The target is a DUF2987 domain-containing protein from Asticcacaulis.

Target sequence: MTFAKAAAAALPLVLMASTALAETKNIAAEKLFPFLETYYGIPANQRDQFSIAYFYQFDSLDKKRVSLVLKGPSGDKPLSIAASGRVSPLPTAADLKAKREIAFTAPKDGKMGIDIQLIPNLAPDVSMDAVPLAMAVKQARDGAKKAAGLFSLAVPDYKAVCFEGAKSGTLATKSGKILTLKLQTSGKAPAPCFFPADAADATRITLDRTPTAMFIVPKQK

Starting binder sequence: MDEEKKKEYEALKKLIKFLYDELEKQGEDVDFVEKLYAAVENGDEEEAYNVLSSYFMDFLFNSDFDDESTKIISLLFQIFYYLRKIFKN

Computed backbone of the complex, before any changes:
Amino acid sequence: MTFAKAAAAALPLVLMASTALAETKNIAAEKLFPFLETYYGIPANQRDQFSIAYFYQFDSLDKKRVSLVLKGPSGDKPLSIAASGRVSPLPTAADLKAKREIAFTAPKDGKMGIDIQLIPNLAPDVSMDAVPLAMAVKQARDGAKKAAGLFSLAVPDYKAVCFEGAKSGTLATKSGKILTLKLQTSGKAPAPCFFPADAADATRITLDRTPTAMFIVPKQK
Amino acid sequence: MDEEKKKEYEALKKLIKFLYDELEKQGEDVDFVEKLYAAVENGDEEEAYNVLSSYFMDFLFNSDFDDESTKIISLLFQIFYYLRKIFKN
Repeated sequence: MTFAKAAAAALPLVLMASTALAETKNIAAEKLFPFLETYYGIPANQRDQFSIAYFYQFDSLDKKRVSLVLKGPSGDKPLSIAASGRVSPLPTAADLKAKREIAFTAPKDGKMGIDIQLIPNLAPDVSMDAVPLAMAVKQARDGAKKAAGLFSLAVPDYKAVCFEGAKSGTLATKSGKILTLKLQTSGKAPAPCFFPADAADATRITLDRTPTAMFIVPKQK
Repeated sequence: MDEEKKKEYEALKKLIKFLYDELEKQGEDVDFVEKLYAAVENGDEEEAYNVLSSYFMDFLFNSDFDDESTKIISLLFQIFYYLRKIFKN
């Protein structure tokens, strides 16, 4: 009888701490995906080398209780949140024009972070063509100038692709030069970065390993 | 602190001030903005992120998403951008 009393007291406190309830709110997709309509407004041939990406971050205990469901008259489409936080697929231009809503489910008393990134469309590899990467930087830079910020002082001046997860790399030029990629902090660690302005005739990027992510970034001094 | 980081830090502080002014104009509570600004001034990345991310979740569930709320959510996204660049690098 004495052993049952001690066990009962501990179990209720643990269960109460772990039972945060999720709630659902319907939110217009355009509010959860800022600048997505602006991205789709860029002519297709001026955005075919880069994409806008949305990363949603939650506490690890909350992740299983989070969902995004795009509502529509022909049925609902769940949006996935990868381990990285990346949301896919994104609402389409037609979804935004139709004012489609997202059923957003999460613990209301939790935390949510958001990070918006520009990503080259070229697939990550240890060896990559530099031309589409250079074009991705140019398109992202030109596209960012078209984004109207209500209170922004300046748009970021995108200048490079950084290869997160790799530690070093080179670029080869049409003239036959081999140049070492500069390192720049990307995320929490230095990463090799390709600056198209450093070699207008760059043809190929070679890394020490396949990057886990590639981001179009401003220069960091 | 390099010149690019100084620019980003000043942009972050200016955006937080815009958020304060807009919420005050709308008659909304500004206590979290004062906590956010203090955390940024102290270089307390964890506190700044916790204050901002807690408010953002609460905002999503309590907002009507009218024109006034749209101004707020735009500022919150921009503050997340600069906070990540300054403190997560």

All structures and binding changes here are a computational model's predictions, not experimental observations.

## Variant 1

Is the F56M/L60K variant worse at binding than the starting design?

Prediction: Yes, far worse. In binder helix 3, F56 rests against target M112 and I114, and L60 against target I27, L32, F104 and M112. The variant cannot be placed confidently on the target. Putting lysine's charge into this hydrophobic patch is a plausible cause, though F56M may contribute. The starting design remains the working design.

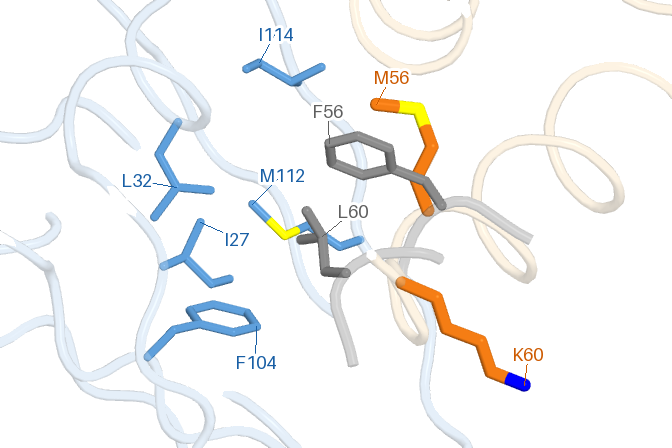
L60K and F56M laid onto the earlier pose near target L32, F104 and M112, with old side chains gray, new ones orange and target residues blue. Throughout, dashed lines are the polar contacts of just the one model drawn; the text follows the consensus of the predictions, so the two can differ.

## Variant 2

Briefly: what do S54A, S74K and Q78F do to binding?

Prediction: They improve it. In binder helix 4, Q78 gives up a hydrogen bond to the target S152 backbone, and F78 lies against target F35, F151, A154 and V155. Binder K74 also reaches F35 and F151, while position 54 stays peripheral. Covering this nonpolar surface probably helps, though no mutation is tested alone. All three enter the working design.

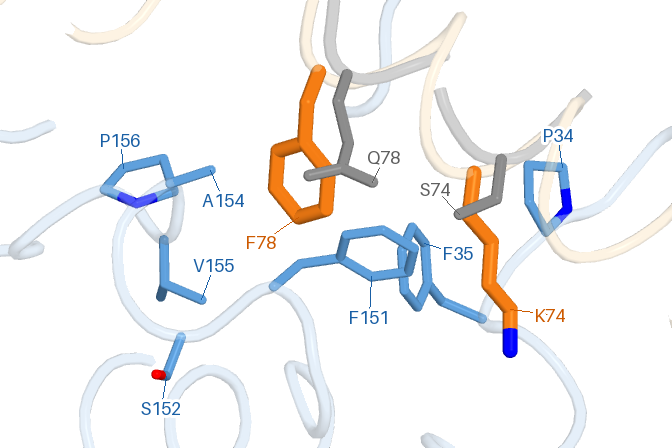
Q78F and S74K with target F35, F151, S152, A154 and V155.

## Variant 3

Would F56M with F80W make a stronger or a weaker candidate?

Prediction: Weaker, it seems. Binder F56 and F80, on helices 3 and 4, both touch target I114, and neither replacement does. W80 gains a hydrogen bond to target D115, but binder R84 loses its bond to the I114 backbone. Poorer coverage of this strand may explain the decline, and neither mutation is kept.

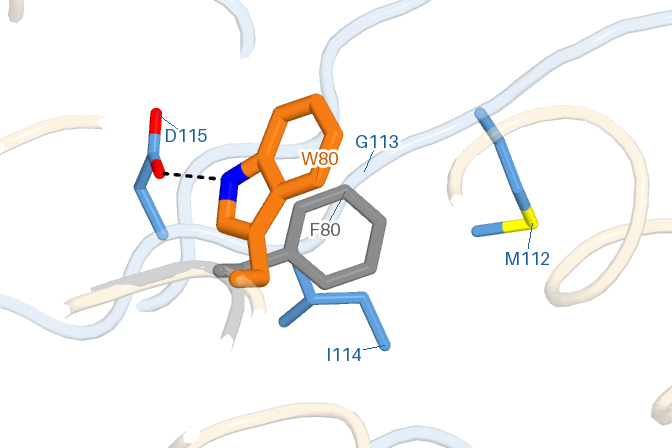
F80W with target M112, G113, I114 and D115.

## Variant 4

Would D2V, L15F and N62F leave the binder binding any differently?

Prediction: Yes, more weakly. In binder helix 1, F15 keeps leucine's contact with target A154 and adds F151, but binder K74 and F78 lose F151, so the new ring may displace useful neighbors. Binder F62 gains target K108, and V2 makes no lasting contact. The working design stands.

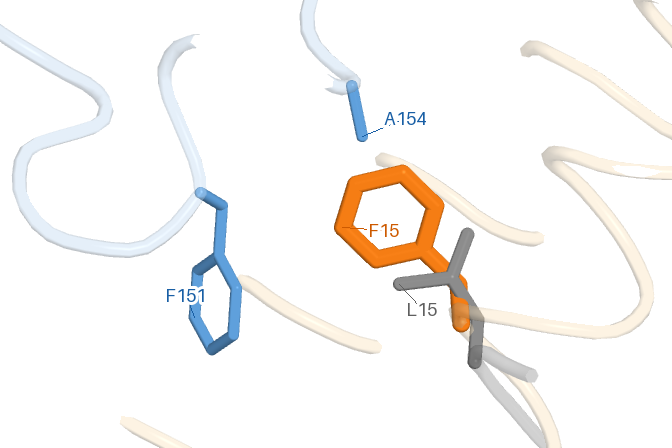
L15F with target F151 and A154.

## Variant 5

Is the M57D/T70Q/F77Y variant expected to strengthen or weaken binding?

Prediction: It weakens it greatly. M57, in binder helix 3, reaches target F58, F104, A106, K108 and G110 through M112. Aspartate retains only the G110 to M112 stretch, and its short, charged side chain probably suits the aromatic pocket poorly. Binder Y77 keeps phenylalanine's partners, and position 70 remains marginal. None is carried forward.

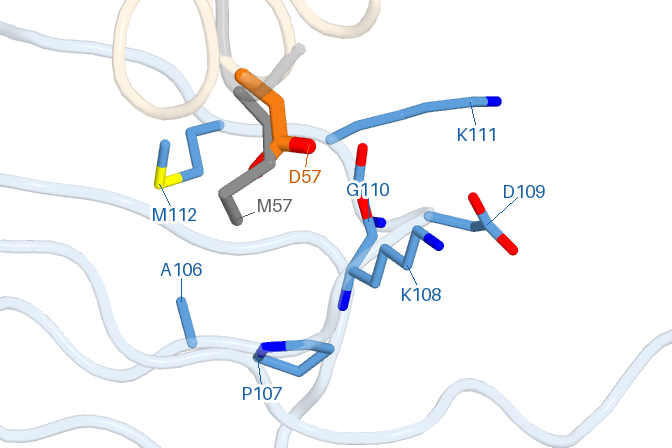
M57D with target A106 through M112.

## Variant 6

Is the M57Q/R84S variant worse at binding than the working design?

Prediction: No, it is about equivalent. Binder Q57 also loses target F58 and F104, but hydrogen-bonds to the backbone of target P107 and K111, which may compensate. Binder S84 gives up arginine's salt bridge to target D115, so that pairing looks dispensable here. The working design is unchanged.

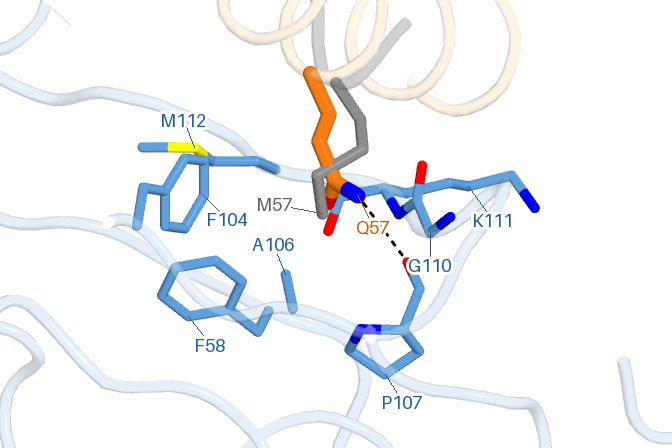
M57Q with target F58, F104, P107, K111 and M112.

## Variant 7

Briefly: how do S53A, F77A and F80H affect binding?

Prediction: They impair it. Binder A53 preserves serine's backbone hydrogen bond to target M112, which needs no particular side chain. In binder helix 4, however, A77 loses target F35 and only grazes I116, while H80 trades G113 and I114 for D115. Reduced hydrophobic contact is the likely cost, and the variant is dropped.

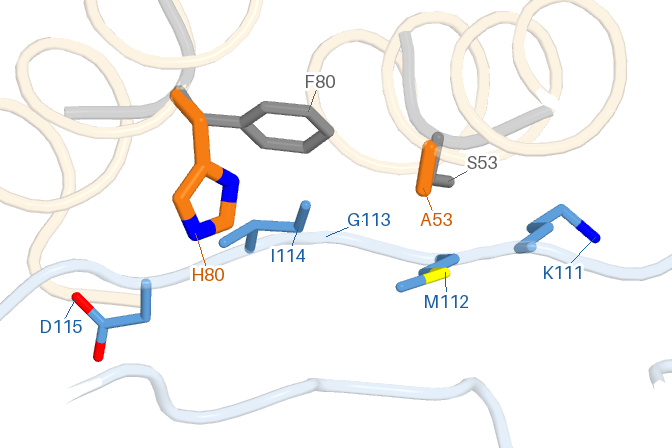
S53A and F80H with target K111 through D115.

## Variant 8

Would Y49F, F78E and Y81F make a stronger or a weaker candidate?

Prediction: Neither; it seems equivalent. Binder E78 loses target F35, A154 and V155 but keeps F151 and hydrogen-bonds to S152, suggesting that this site also accepts a polar solution. Binder F81 meets target P156 as tyrosine does, and F49 settles against target G113. The mutations are not retained.

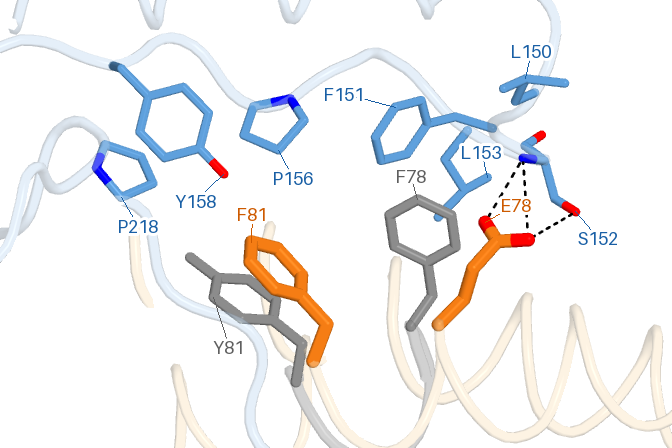
F78E and Y81F with target F151, S152 and P156.

## Variant 9

Would F77M and F78Y change how the binder binds?

Prediction: No, it binds essentially as well. Flexible binder M77 keeps target F35 and I116 and adds P34 and I114, while Y78 keeps phenylalanine's partners except V155. Binder F80 loses I114 and K74 loses F151, so gains and losses may cancel. The working design stays.

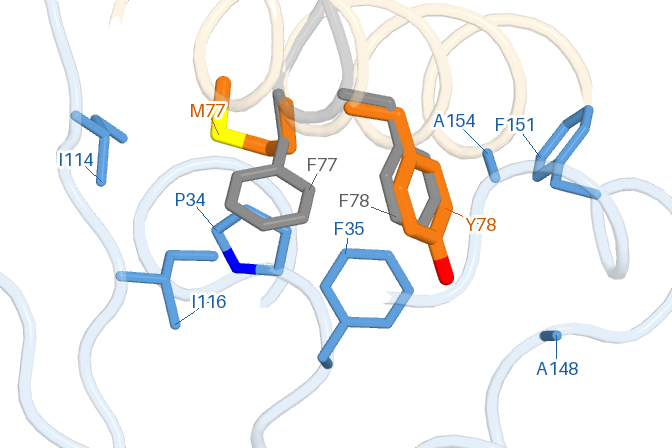
F78Y and F77M with target P34, F35, I114, I116 and F151.

## Variant 10

Is the M57I/I73L/F78L variant expected to strengthen or weaken binding?

Prediction: It weakens it sharply. Binder I57 touches only target G110 and M112. Branched close to the backbone, it lacks methionine's reach and cannot make glutamine's side-chain hydrogen bonds. Binder L78 keeps only target F35, and L73 loses target P34, so the damage may be shared. All three are discarded.

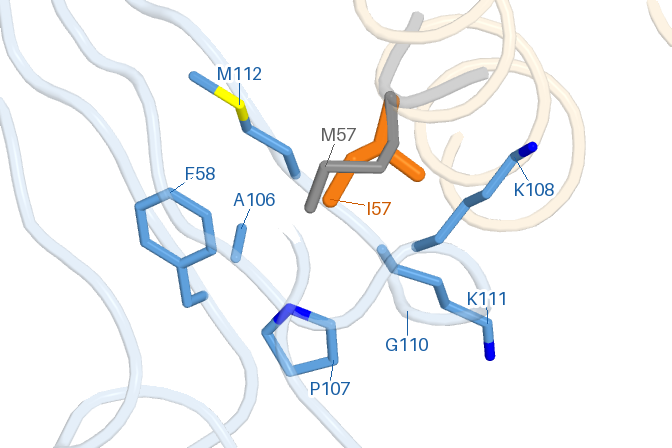
M57I with target F58, A106, G110 and M112.

## Variant 11

Is the A54D/F65A/L75M variant worse at binding than the working design?

Prediction: Yes, it is worse. Binder F65, in the loop after helix 3, leans on target A28 and K31, which alanine hardly reaches. Binder M75 keeps leucine's contact with target F151. Binder D54 forms a salt bridge with target K111, but nearby S53 loses its backbone bond and M57 loses target F58. These losses seem to outweigh the charge pair, and nothing is kept.

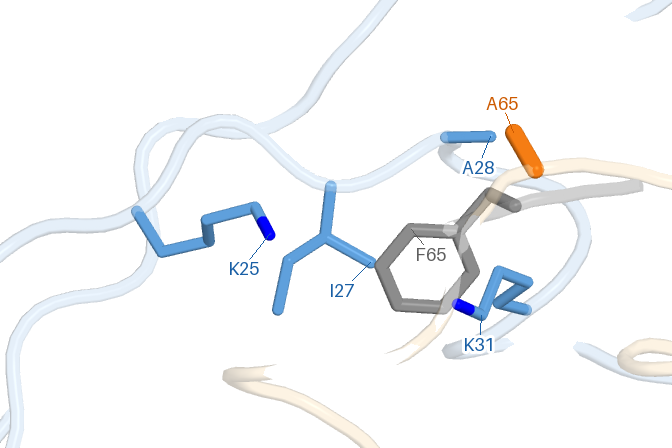
F65A with target K25, I27, A28 and K31.

## Variant 12

Briefly: what do L60W and N62Q do to binding?

Prediction: They have no clear effect. Binder W60 keeps leucine's hydrophobic partners and adds target K31, so the site appears to have room for a larger nonpolar group. Binder Q62 loses only faint contacts, and F61 loses its backbone bond to target K25. The working design stands.

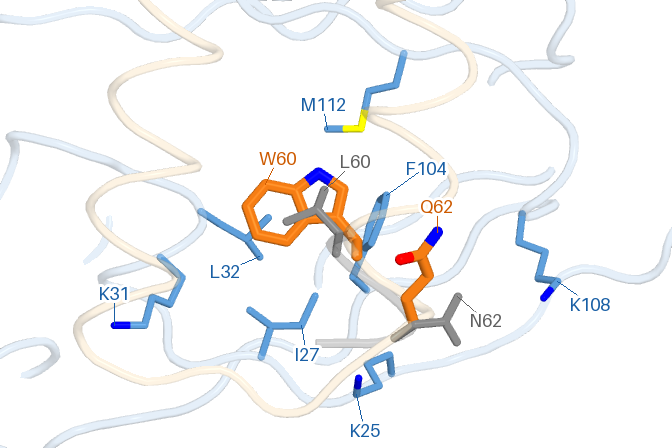
L60W and N62Q with target I27, K31, L32, F104 and M112.

## Variant 13

Would N50D, F56W and K88S make a stronger or a weaker candidate?

Prediction: Weaker, it seems. Binder W56 still meets target M112 and I114, D50 adds a salt bridge to target K111, and position 88 has no stable contact either way. The contacts do not explain the decline. The variant is set aside.

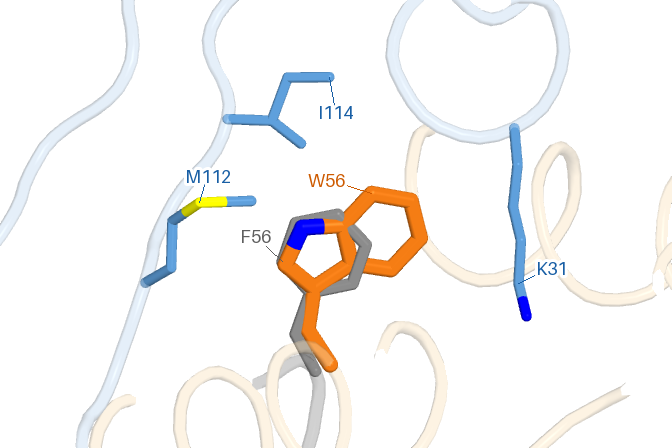
F56W with target K31, M112 and I114.

## Variant 14

Would F56Y and F77P leave the binder binding any differently?

Prediction: Yes, more strongly. Binder Y56 keeps target M112 and I114. Binder P77 gives up target F35, keeps I116 and gains P34 and I114, while binder F18 gains target L150 and D2 pairs with target K221. Proline usually strains a helix, but its compact ring may let this one seat differently. Neither mutation can be credited alone, and both join the working design.

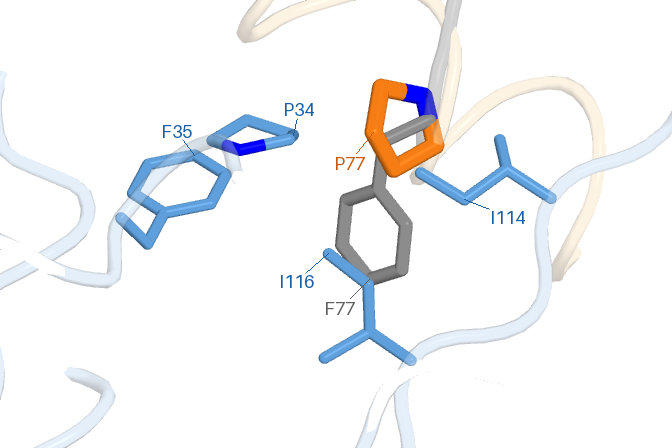
F77P with target P34, F35, I114 and I116.

## Variant 15

Is the F18M/M57L/N89Q variant expected to strengthen or weaken binding?

Prediction: Neither; binding stays about the same. Binder L57 loses target F58, A106 and K108 but, unlike isoleucine, still reaches F104, perhaps because it branches farther from the backbone. Binder M18 keeps target F151 but loses L150, and terminal Q89 has no lasting partner. None is adopted.

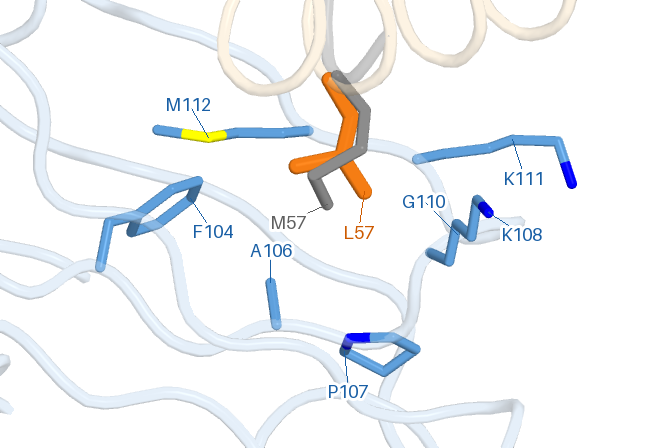
M57L with target F104, G110, K111 and M112.

## Variant 16

Is the S63T/T70D variant worse at binding than the working design?

Prediction: No, it is equivalent. In the binder loop, S63 hydrogen-bonds to target K31, whereas T63 bonds through its backbone to target K25. Binder D70, previously an unengaged threonine, forms a salt bridge with K31. These polar contacts seem interchangeable, and the working design is retained.

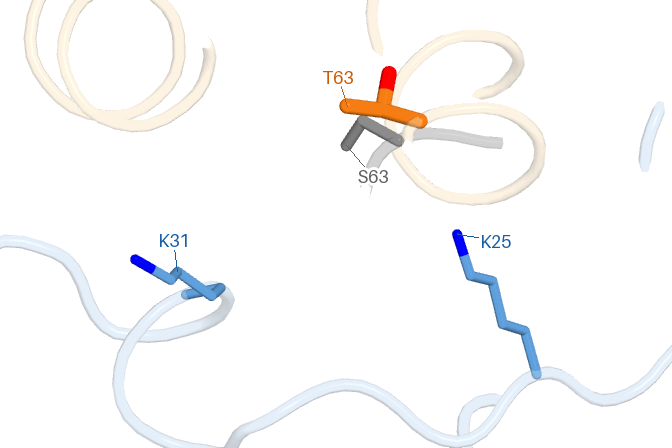
S63T with target K25 and K31.

## What the predictions favor

The best design overall is variant 14, carrying S54A, F56Y, S74K, F77P and Q78F, and it is predicted to bind better than the start.

Final binder sequence: MDEEKKKEYEALKKLIKFLYDELEKQGEDVDFVEKLYAAVENGDEEEAYNVLSAYYMDFLFNSDFDDESTKIIKLLPFIFYYLRKIFKN

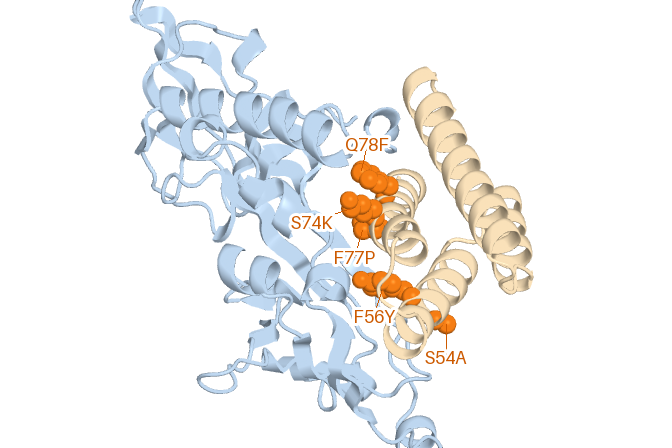
The whole final complex, with the target pale blue, the binder pale orange and side chains that differ from the start as orange spheres.

Because mutations are tested in groups, preferences at single positions are inferences. On binder helix 3, the predictions favor nonpolar coverage of the target surface around F104 and M112: phenylalanine or tyrosine at 56, leucine or tryptophan at 60, and methionine at 57, where leucine and glutamine are tolerated. F61, never varied, also covers F104, and F65 in the following loop seems worth keeping.

On binder helix 4, they favor proline at 77, with phenylalanine or methionine also workable, and phenylalanine at 80 against target I114. K74 and an aromatic residue at 78 cover target F35 and F151, although a hydrogen-bonding glutamate can stand in at 78.

Weaker predicted binding accompanies lysine at binder position 60, aspartate or isoleucine at 57, methionine or tryptophan at 56, phenylalanine at 15, alanine at 65 or 77, leucine at 78, and tryptophan or histidine at 80. Variants that add salt bridges to target K31 or K111 bring no predicted gain, so the predictions favor well-fitted packing over extra charge pairs.